Substitutions in an antibody Fv designed against CbpM

Target, the chaperone modulatory protein CbpM from Rhodospirillales: MDFEDVLAELDIGASELHSWIDQNWVLPTRQQDSIVFDDADVARVRLIAELRSDMGVNDDAIPVVLRLLDQIYSLRRALSDLNEAISGLPEEVQDQLREKLGSRDDDADEDGDED

Starting antibody Fv: VH: QVQLQQPGAELVRPGASVKLSCKASGYTSGFNHFNWFKQRPDQGLEWIGRIVENNGNIHYNQKFKDKAILTVDRSSSTAYMQLSSLTSEDSAVYYCTREVDLLLFDYFEDYWGQGTSVTVSS VL: DVVMTQTPLSLPVSLGDQASISCRSSQTLLNYFDYNYLHWYLQKPGQSPKLLIYKATNRASGVPDRFSGSGSGTDFTLKISRVEAEDLGVYFCSQHLSKPITFGGGTKLEIK

A model of the two together, with the target as the first chain:
Amino acid sequence: MDFEDVLAELDIGASELHSWIDQNWVLPTRQQDSIVFDDADVARVRLIAELRSDMGVNDDAIPVVLRLLDQIYSLRRALSDLNEAISGLPEEVQDQLREKLGSRDDDADEDGDED
Amino acid sequence: QVQLQQPGAELVRPGASVKLSCKASGYTSGFNHFNWFKQRPDQGLEWIGRIVENNGNIHYNQKFKDKAILTVDRSSSTAYMQLSSLTSEDSAVYYCTREVDLLLFDYFEDYWGQGTSVTVSS
Amino acid sequence: DVVMTQTPLSLPVSLGDQASISCRSSQTLLNYFDYNYLHWYLQKPGQSPKLLIYKATNRASGVPDRFSGSGSGTDFTLKISRVEAEDLGVYFCSQHLSKPITFGGGTKLEIK
């Protein structure tokens, strides 16, 4: 999608989308005289619009919220990747890992809220 | 329990307007949206628009932007849809819904009113 | 607008049979967090639609476990492992990612 396609698809003002790019809230690719949004870029623009419109997040808070959401997504990705890697191990190794994590879980039921 | 109360039927004349109500009751938390849908017997469901309860922001289906006006009265938890310049094409059942979507979570729920049957008679 | 194509339009079954309904979208329904914004509804005669499956795979509260959803991106399936009389009606898929919200044409599940 180019810049104009994104404006029409997501019903966004041109000055708003330029501002979001200038503030690095979304990082599309510049190709010569045009700005190109891939599928991930379009999804991020939609997220910003939803945060502002549906969640009522003010513009001063947007960069903070985006940073937190990106960290949460990265952590979820890392945990998912770890789980896939563990699932590919011999079952004997998986059982050993569960046993070690289970001994921590036995202790954690009472102490889970302590920082 | 969340409940949405809609009037059962409205009989109106061509060219008139009608204001449909949707009163929500029961506990709700988080960010809530009212949606409106149109269903005719020979056609599927069509989305008319959404109003965000906490800030009043409105999203219209462009097909209906000159037909429908959405409002909400937060003090009574009542959403309204006004339909104008009624024709036989507007005879349908109109549903309101109240949805909860938790953006960061694999979670969604919605609650549907029983629908209001609008009949436009010549 | 995102076009939702639902097949079959009519699905005659015997009680106790498996049933499978397909839904295809013209665009991906994955959001920024990789959740599929595809929902399944059942509408019985004279009633409003009732949510069965949300975000492609999750059963709504009170929905029996004989209902399951699967798929991702553009291709989605609703399965009923053992059809009961209370399951009869019209099934709709719906996408909630892009405005306007759009629906499939419906699948009528009926006794043959």
């Amino acid at each position: 999608m180019d810049f104009e396609d994104v404006l029409a698809e997501l019903d966004i003002g041109a000055s708003e989308l330029h501002s979001w790019i200038d503030q690095n809230w979304v990082l599309p690719t510049r190709q010569q005289d045009s700005i190109v949004f891939d599928d991930a870029d379009v999804a991020r623009v939609r997220l910003i619009a939803e945060l502002r419109s549906d969640m009522g997040v003010n513009d001063d808070a947007i960069p903070v919220v985006l940073r937190l959401l990106d960290q949460i997504y990265s952590l979820r990705r890392a945990l998912s990747d770890l789980n896939e890697a563990i699932s590919g191990l011999p079952e004997e190794v998986q059982d050993q890992l569960r046993e070690k994590l289970g001994s921590r879980d036995d202790d954690a039921d009472e102490d889970g809220d302590e920082d | 329990q969340v409940q949405l109360q809609q009037p059962g039927a409205e009989l109106v004349r061509p060219g008139a307007s009608v204001k449909l109500s949707c009163k929500a009751s029961g506990y709700t938390s988080g960010f809530n949206h009212f949606n409106w849908f149109k269903q005719r017997p020979d056609q599927g469901l069509e989305w008319i628009g959404r109003i965000v309860e906490n800030n009043g922001n409105i999203h219209y289906n462009q097909k209906f932007k000159d037909k429908a006006i959405l409002t909400v009265d937060r003090s009574s938890s009542t959403a309204y849809m006004q339909l104008s310049s009624l024709t036989s094409e507007d005879s349908a059942v109109y549903y309101c819904t109240r949805e909860v979507d938790l953006l960061l979570f694999d979670y969604f729920e919605d609650y549907w009113g029983q629908g209001t049957s609008v009949t436009v008679s010549s | 607008d995102v076009v939702m194509t639902q097949t079959p339009l009519s699905l005659p079954v015997s009680l106790g049979d498996q049933a499978s309904i397909s839904c295809r979208s013209s665009q991906t329904l994955l959001n920024y967090f990789d959740y599929n914004y595809l929902h399944w509804y059942l509408q019985k005669p004279g009633q409003s639609p009732k949510l069965l499956i949300y975000k492609a795979t999750n059963r709504a509260s009170g929905v029996p476990d004989r209902f399951s959803g699967s798929g991702s991106g553009t291709d989605f399936t609703l399965k009923i492992s053992r059809v009961e009389a209370e399951d009869l009606g019209v099934y709709f898929c719906s996408q909630h990612l892009s405005k306007p919200i759009t629906f499939g044409g419906g699948t009528k599940l009926e006794i043959k």

The site is mostly helical, spanning target Ala40 to Gly56 and Leu69 to Arg76. At the start, the first two heavy-chain binding loops, CDR-H1 and CDR-H2, meet Ser53, Asp54 and Met55. CDR-H3 and the light chain's CDR-L1 share Leu47, Leu69 and Arg76, while CDR-L3 rests against Arg46.

All structures and binding changes here are computed, not measured. Antibody residues are marked heavy or light and numbered sequentially along each chain; unmarked residues belong to the target. Each mutant is made from and compared with the baseline, the best design so far.

What's the likely effect of heavy Asn57Ser + light Ser98His? The asparagine, in CDR-H2, hydrogen-bonds to the Ser53 backbone, and light Ser98, in CDR-L3, grazes Glu9 and Arg46.

Prediction: Likely no real change, so the baseline stays. The histidine hydrogen-bonds to Glu9 and Arg46, but heavy Ser57 only brushes Ser53, and heavy Leu103 leaves Leu47. Gains and losses may cancel.

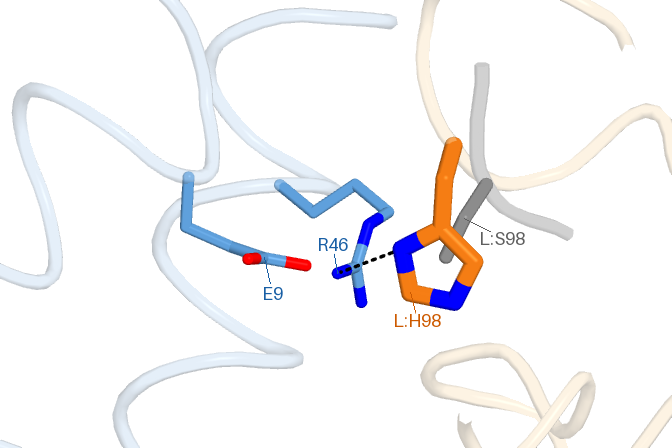
Light Ser98His beside target Glu9 and Arg46, with the old side chain gray, the new one orange and target residues blue. Throughout, dashed lines are the polar contacts of just the one model drawn; only those that persist from model to model count as bonds in the text.

Does heavy Phe105Lys + light Ser98Arg make the binder–target association less stable? The phenylalanine, in CDR-H3, just reaches Arg76, and the serine skims Glu9 and Arg46.

Prediction: Yes, association becomes less stable. The mutant cannot be placed reliably on the target, so its contacts are unknown. Two new positive charges near target arginines could cause repulsion.

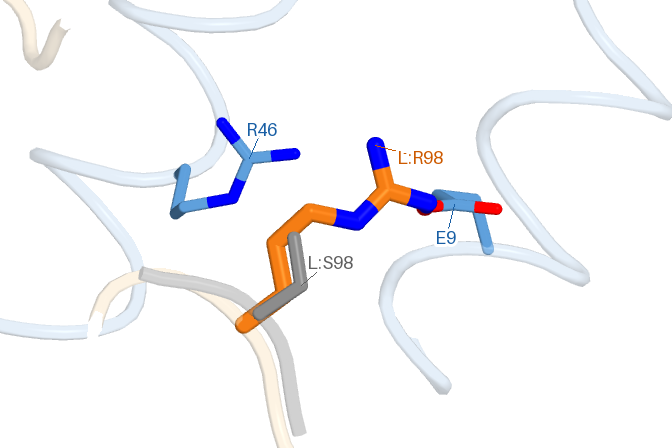
Light Ser98Arg with target Glu9 and Arg46.

Could heavy Leu103Gly + heavy Leu104Tyr cost the binder some of its grip? In CDR-H3, the first leucine lies against Leu47; the second contacts Leu69 and hydrogen-bonds to Arg76 through its own backbone.

Prediction: No, the grip stays about as before, and the baseline stands. Glycine makes no lasting contact, tyrosine keeps both interactions, and light Ser98 gains a hydrogen bond to Arg46, perhaps offsetting the lost packing.

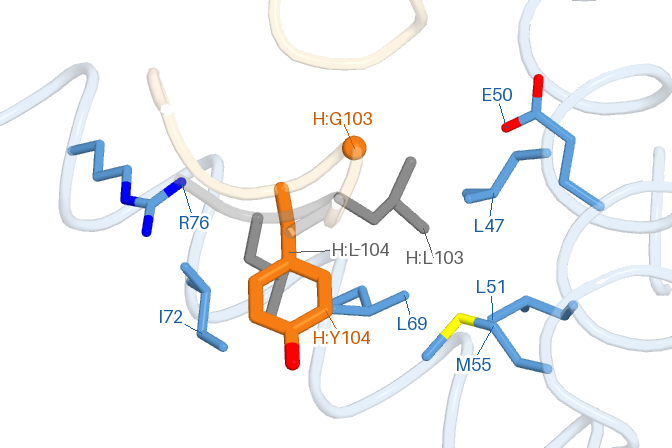
Heavy Leu103Gly + heavy Leu104Tyr among target Leu47, Met55, Leu69 and Arg76.

Evaluate heavy Asn32Ala + heavy His33Lys: better binder, worse binder, or equivalent? Both sit in CDR-H1, where the asparagine has no steady target partner and the histidine leans on Asp54.

Prediction: Better binder, and the new baseline. Lysine keeps the packing and adds a salt bridge to Asp54, while alanine stays out of contact. Light Ser98 gains a hydrogen bond to Arg46, heavy His59 loses one to Asp54, and heavy Leu103 leaves Leu47. A direct polar bond to the carboxylate plausibly helps, though neither substitution is tested alone.

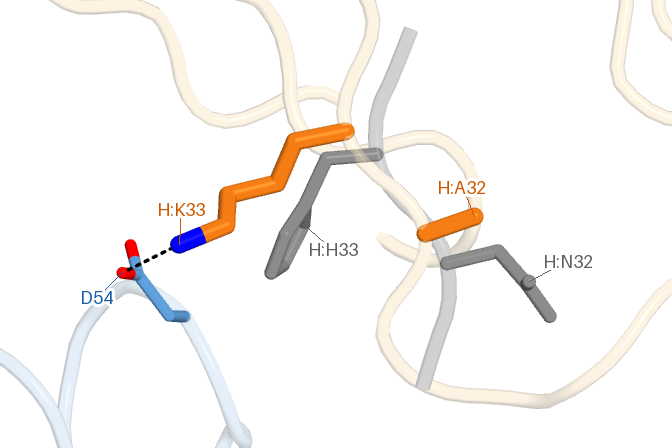
Heavy Asn32Ala + heavy His33Lys with target Asp54.

What's the likely effect of heavy His59Arg + light Leu97Asn? The histidine, in CDR-H2, hydrogen-bonds to Ser53, and the leucine, in CDR-L3, rests on Arg46.

Prediction: Likely a loss in binding. Arginine turns to bond with the Leu10 backbone and form a salt bridge with Asp11, while heavy Arg50 picks up Ser53. Asparagine scarcely reaches Arg46, and light Ser98 loses its hydrogen bond there. The reduced contact with Arg46 may outweigh the new polar bonds.

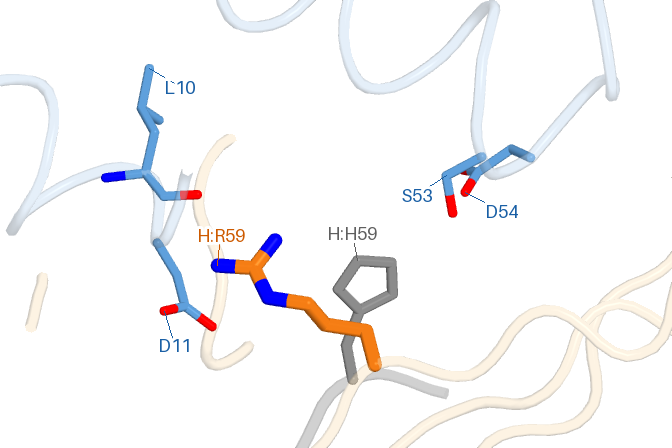
Heavy His59Arg with target Leu10, Asp11, Ser53 and Asp54.

Does heavy Leu102Phe make the association less stable? This CDR-H3 leucine has no persistent contact with the target.

Prediction: No, stability is about the same, and leucine stays. Phenylalanine finds no partner either, suggesting that this side chain contributes little to the interface.

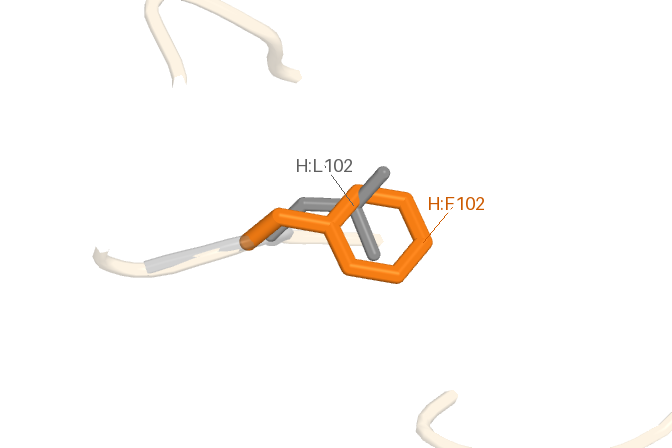
Heavy Leu102Phe, with no target residue near enough to show.

Could light Asn31Gly cost the binder some of its grip? The asparagine lies in CDR-L1 and does not steadily touch the target.

Prediction: Yes, the grip loosens. Glycine grazes Ala43, light Tyr32 trades Ala43 for Leu69, light Phe33 gains Ile72, and heavy Leu104 loses its backbone bond to Arg76. These scattered shifts suggest that asparagine supports a loop shape that flexible glycine holds less well.

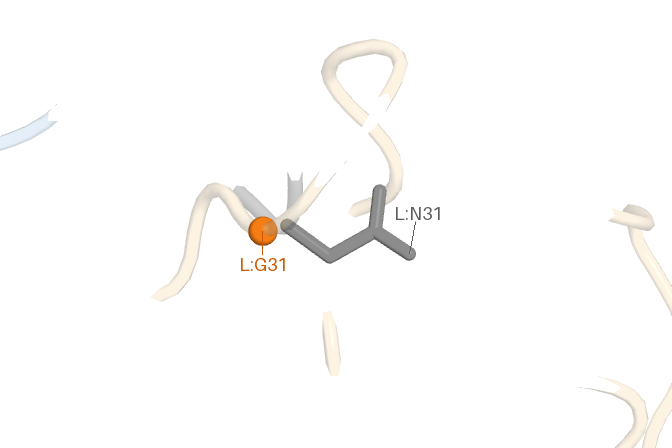
Light Asn31Gly, with no target residue close enough to draw.

Evaluate light Phe33Trp: better binder, worse binder, or equivalent? This CDR-L1 phenylalanine sits against Leu69.

Prediction: Worse binder. Tryptophan keeps Leu69 and also reaches Ile72, Tyr73 and Arg76, so the contacts do not explain the loss. The larger ring may fit only with some strain.

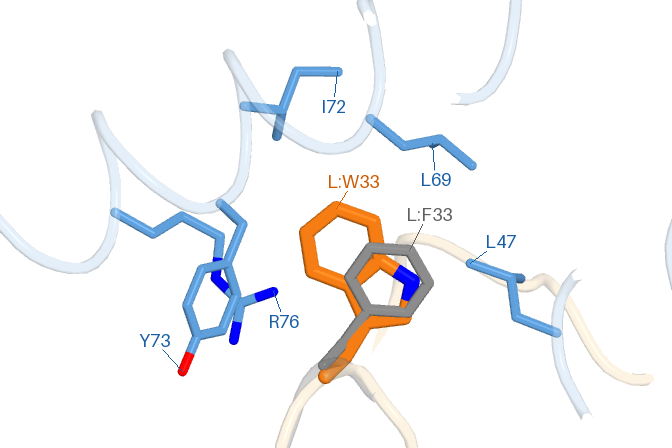
Light Phe33Trp among target Leu47, Leu69, Ile72, Tyr73 and Arg76.

What's the likely effect of heavy Lys33Tyr + heavy His59Leu? The lysine lies against Asp54 and forms a salt bridge with it, while the histidine hydrogen-bonds to Ser53.

Prediction: Likely no real change, and neither substitution is kept. Tyrosine packs against Asp54 and hydrogen-bonds to it; leucine has no steady contact. Heavy Leu103 regains Leu47, and light Tyr32 leaves Ala43. A neutral hydrogen-bond donor can apparently serve Asp54 too, and heavy His59 seems dispensable in this setting.

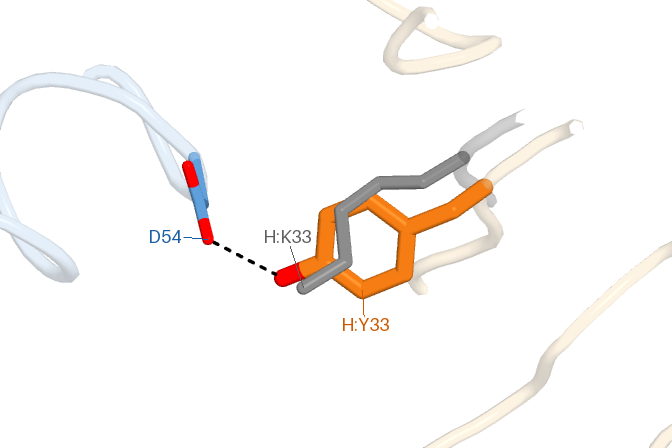
Heavy Lys33Tyr beside target Asp54.

Does heavy Arg50Lys + light Leu97Met make the association less stable? The arginine, in CDR-H2, only brushes Asp54, and the leucine contacts Arg46.

Prediction: Yes, association becomes far less stable. No dependable binding arrangement emerges, although both substitutions are chemically conservative. Arginine's broad charged group or leucine's branched shape may matter, but their effects cannot be separated.

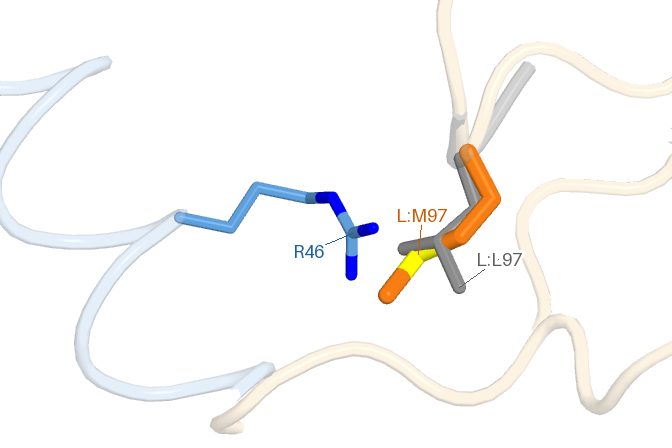
Light Leu97Met beside target Arg46.

Could heavy Leu104Phe + light Tyr32Val cost the binder some of its grip? The leucine contacts Leu69 and Ile72, and its backbone bonds to Arg76. The tyrosine, in CDR-L1, lies across Ala43, Arg44 and Leu47 and hydrogen-bonds to Arg44 and Asp70.

Prediction: Yes, the grip loosens greatly, and the binder's placement becomes uncertain. Valine lacks tyrosine's reach and hydroxyl. Since heavy position 104 accepts an aromatic ring in an earlier mutant, the light-chain substitution is the likelier cause, though it is not isolated.

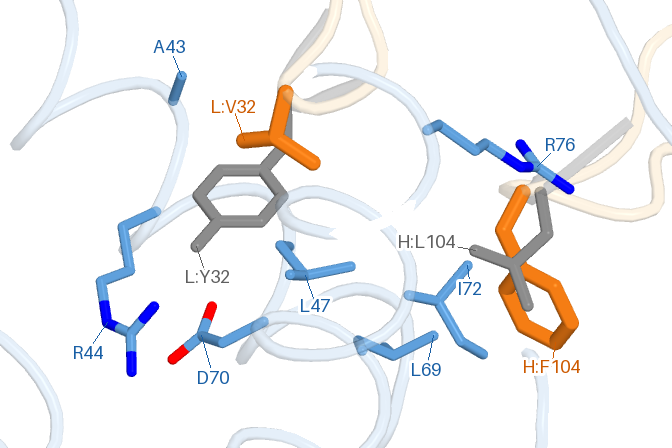
Heavy Leu104Phe + light Tyr32Val with target Arg44, Leu47, Leu69, Asp70 and Arg76.

Evaluate light Tyr32Phe + light Leu97Asp: better binder, worse binder, or equivalent? The tyrosine combines ring packing with hydrogen bonds to Arg44 and Asp70, and the leucine rests on Arg46.

Prediction: A much worse binder, with no trustworthy structure for the complex. Phenylalanine keeps the ring but drops the hydroxyl. Aspartate could in principle pair with Arg46, yet gives up leucine's nonpolar surface. Either loss, or both, could be responsible.

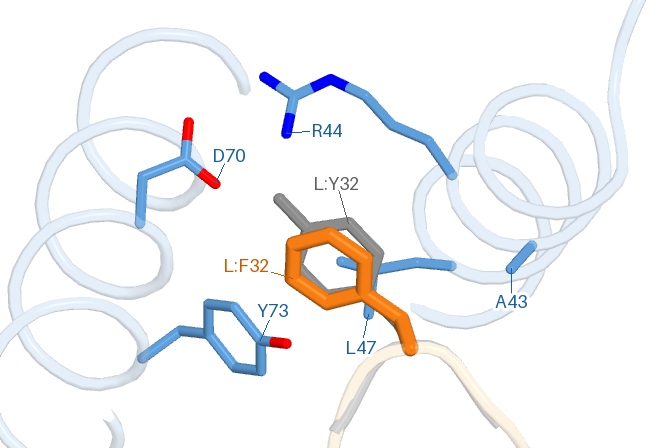
Light Tyr32Phe overlaid on the baseline structure, with target Ala43, Arg44, Leu47, Asp70 and Tyr73.

What's the likely effect of heavy Gly30Glu + heavy Phe105Tyr? The glycine, in CDR-H1, has no steady target contact, and the phenylalanine grazes Arg76.

Prediction: Likely a gain in binding, and this mutant becomes the baseline. Neither new side chain holds a target contact. Heavy Leu103 regains Leu47, while light Tyr32 loses its packing against Ala43 and Arg44. The contacts leave the gain unexplained.

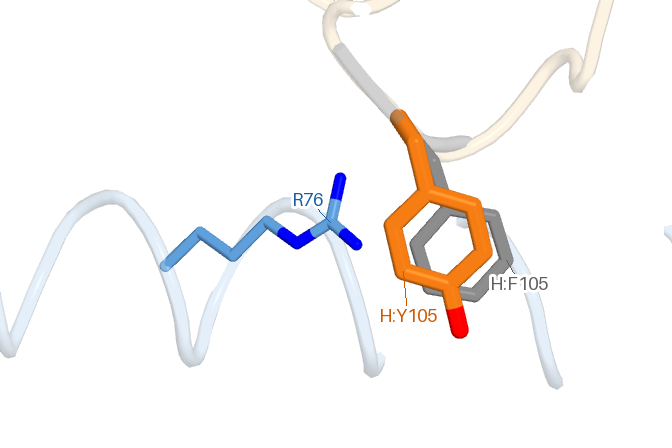
Heavy Phe105Tyr with target Arg76.

Does heavy Leu102Phe + light Asn31Gly make the association less stable? In this baseline, the leucine still lacks a target partner and the asparagine lightly touches Ala43.

Prediction: Yes, association becomes less stable. Phenylalanine stays out of contact and glycine still skims Ala43. Their earlier separate tests point to glycine as the probable cause, perhaps again through loop flexibility.

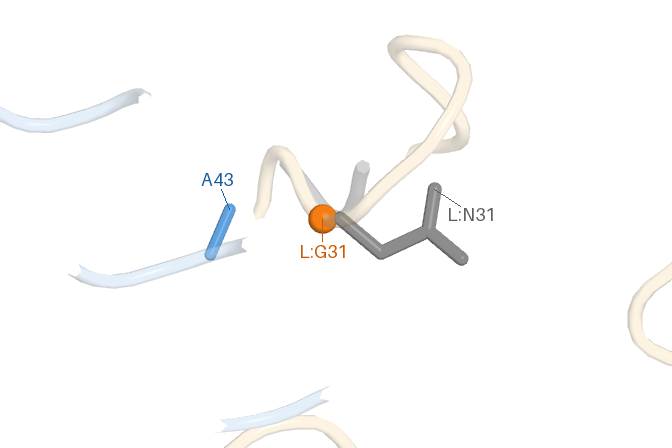
Light Asn31Gly beside target Ala43.

Could heavy Tyr105Phe + light Tyr35Asp cost the binder some of its grip? Heavy Tyr105, returning here to its original residue, has no steady contact. Light Tyr35, in CDR-L1, hydrogen-bonds to Arg76.

Prediction: No, the grip tightens, and both substitutions enter the baseline. Aspartate forms a salt bridge with Arg76, while phenylalanine has no lasting partner. Heavy Leu104 gains Ile72 and Tyr73, and light Tyr32 regains Ala43 but loses its bond to Asp70. Heavy Leu103 leaves Leu47, and light Gln27 loses a hydrogen bond to Glu9. The new charge pair plausibly drives the gain, although the reversion may contribute.

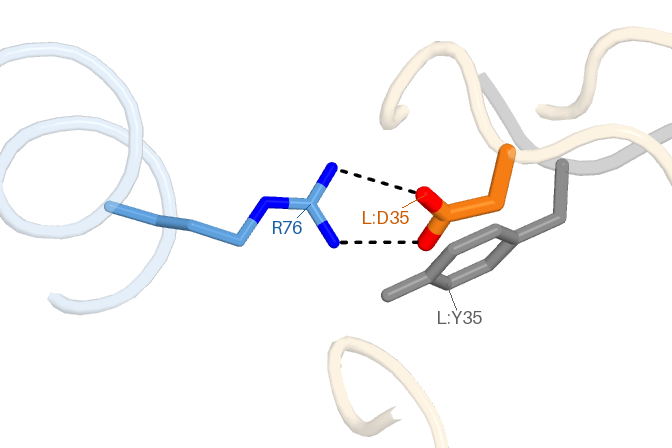
Light Tyr35Asp beside target Arg76.

Evaluate heavy Leu103Tyr: better binder, worse binder, or equivalent? This CDR-H3 leucine now rests against Met55.

Prediction: Better binder, carried forward as the baseline. Tyrosine packs against Leu47 and Leu51 and hydrogen-bonds to Glu50. As the only substitution, it earns the credit. It probably suits this mixed patch because its ring covers the leucines while its hydroxyl can reach the acid.

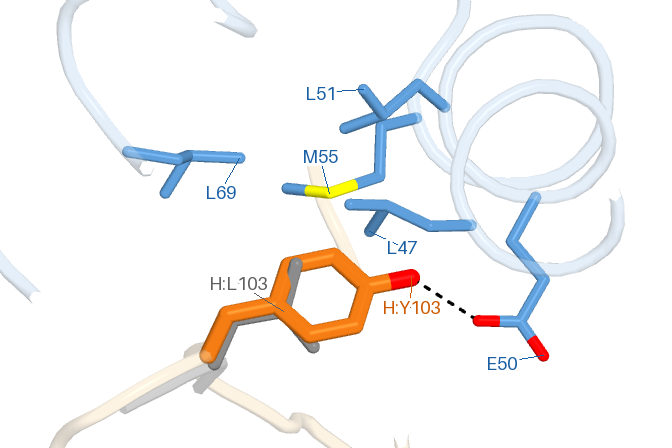
Heavy Leu103Tyr among target Leu47, Glu50, Leu51, Met55 and Leu69.

What's the likely effect of heavy Val52Asn + heavy Leu104Met? The valine, in CDR-H2, contacts Asp54. The leucine nestles among Leu69, Ile72, Tyr73 and Arg76, with its backbone bonded to Arg76.

Prediction: Likely a large loss in binding. Asparagine hydrogen-bonds to the Asp54 backbone, but heavy Lys33 loses its salt bridge. Methionine keeps only Leu69 and Ile72, and heavy Tyr103 leaves Leu47. Hydrogen bonds return from light Tyr32 to Asp70 and from light Ser98 to Arg46, but apparently cannot offset the disruption around both Asp54 and Arg76.

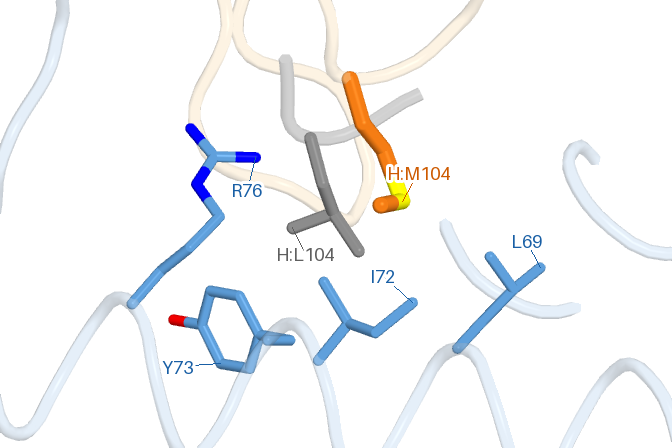
Heavy Leu104Met among target Leu69, Ile72, Tyr73 and Arg76.

The best design carries heavy Gly30Glu + heavy Asn32Ala + heavy His33Lys + heavy Leu103Tyr + light Tyr35Asp. It is predicted to bind far better than the starting Fv, and its interface is modelled with confidence.

Final sequence: VH: QVQLQQPGAELVRPGASVKLSCKASGYTSEFAKFNWFKQRPDQGLEWIGRIVENNGNIHYNQKFKDKAILTVDRSSSTAYMQLSSLTSEDSAVYYCTREVDLYLFDYFEDYWGQGTSVTVSS VL: DVVMTQTPLSLPVSLGDQASISCRSSQTLLNYFDDNYLHWYLQKPGQSPKLLIYKATNRASGVPDRFSGSGSGTDFTLKISRVEAEDLGVYFCSQHLSKPITFGGGTKLEIK

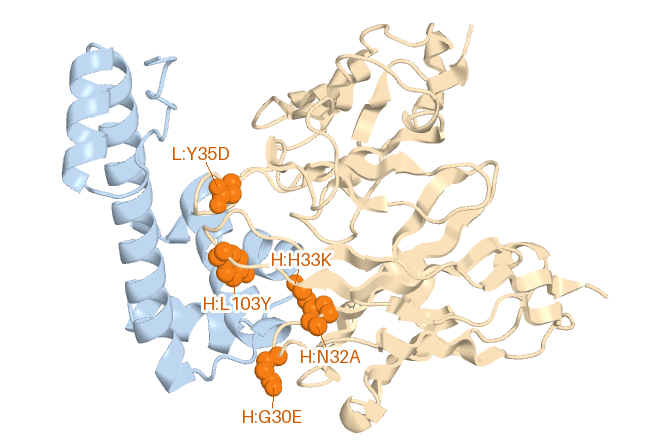
The final complex, with the target pale blue, the binder pale orange and side chains that differ from the start as orange spheres.

Against this target, the predictions favor complementary charges around a nonpolar center. In the best design, Asp54 pairs with heavy Lys33 and heavy Arg50, with heavy Val52 packed alongside, although a hydrogen-bonding tyrosine also appears workable at heavy position 33. Nearby, heavy Phe31 covers Met55, and heavy Asn55 and heavy Asn57 bond to the Ser53 backbone. Arg76 takes an acid at light position 35, along with backbone hydrogen bonds from heavy Leu104 and light Phe33.

For the center, the predictions favor tyrosine where packing and hydrogen bonding are both available: at heavy position 103, for Leu47, Leu51 and Glu50, and at light position 32, for Ala43, Arg44 and Leu47. Heavy Leu104 and light Phe33 supply nonpolar surface around Leu69 and Tyr73, and light Leu97 does so against Arg46.

The predictions disfavor glycine at light position 31 and tryptophan at light position 33. They also disfavor every tested mutant that replaces light Tyr32, light Leu97, heavy Arg50 or heavy Val52, as well as the one adding positive charges beside Arg46 and Arg76, though these cautions rest on paired substitutions.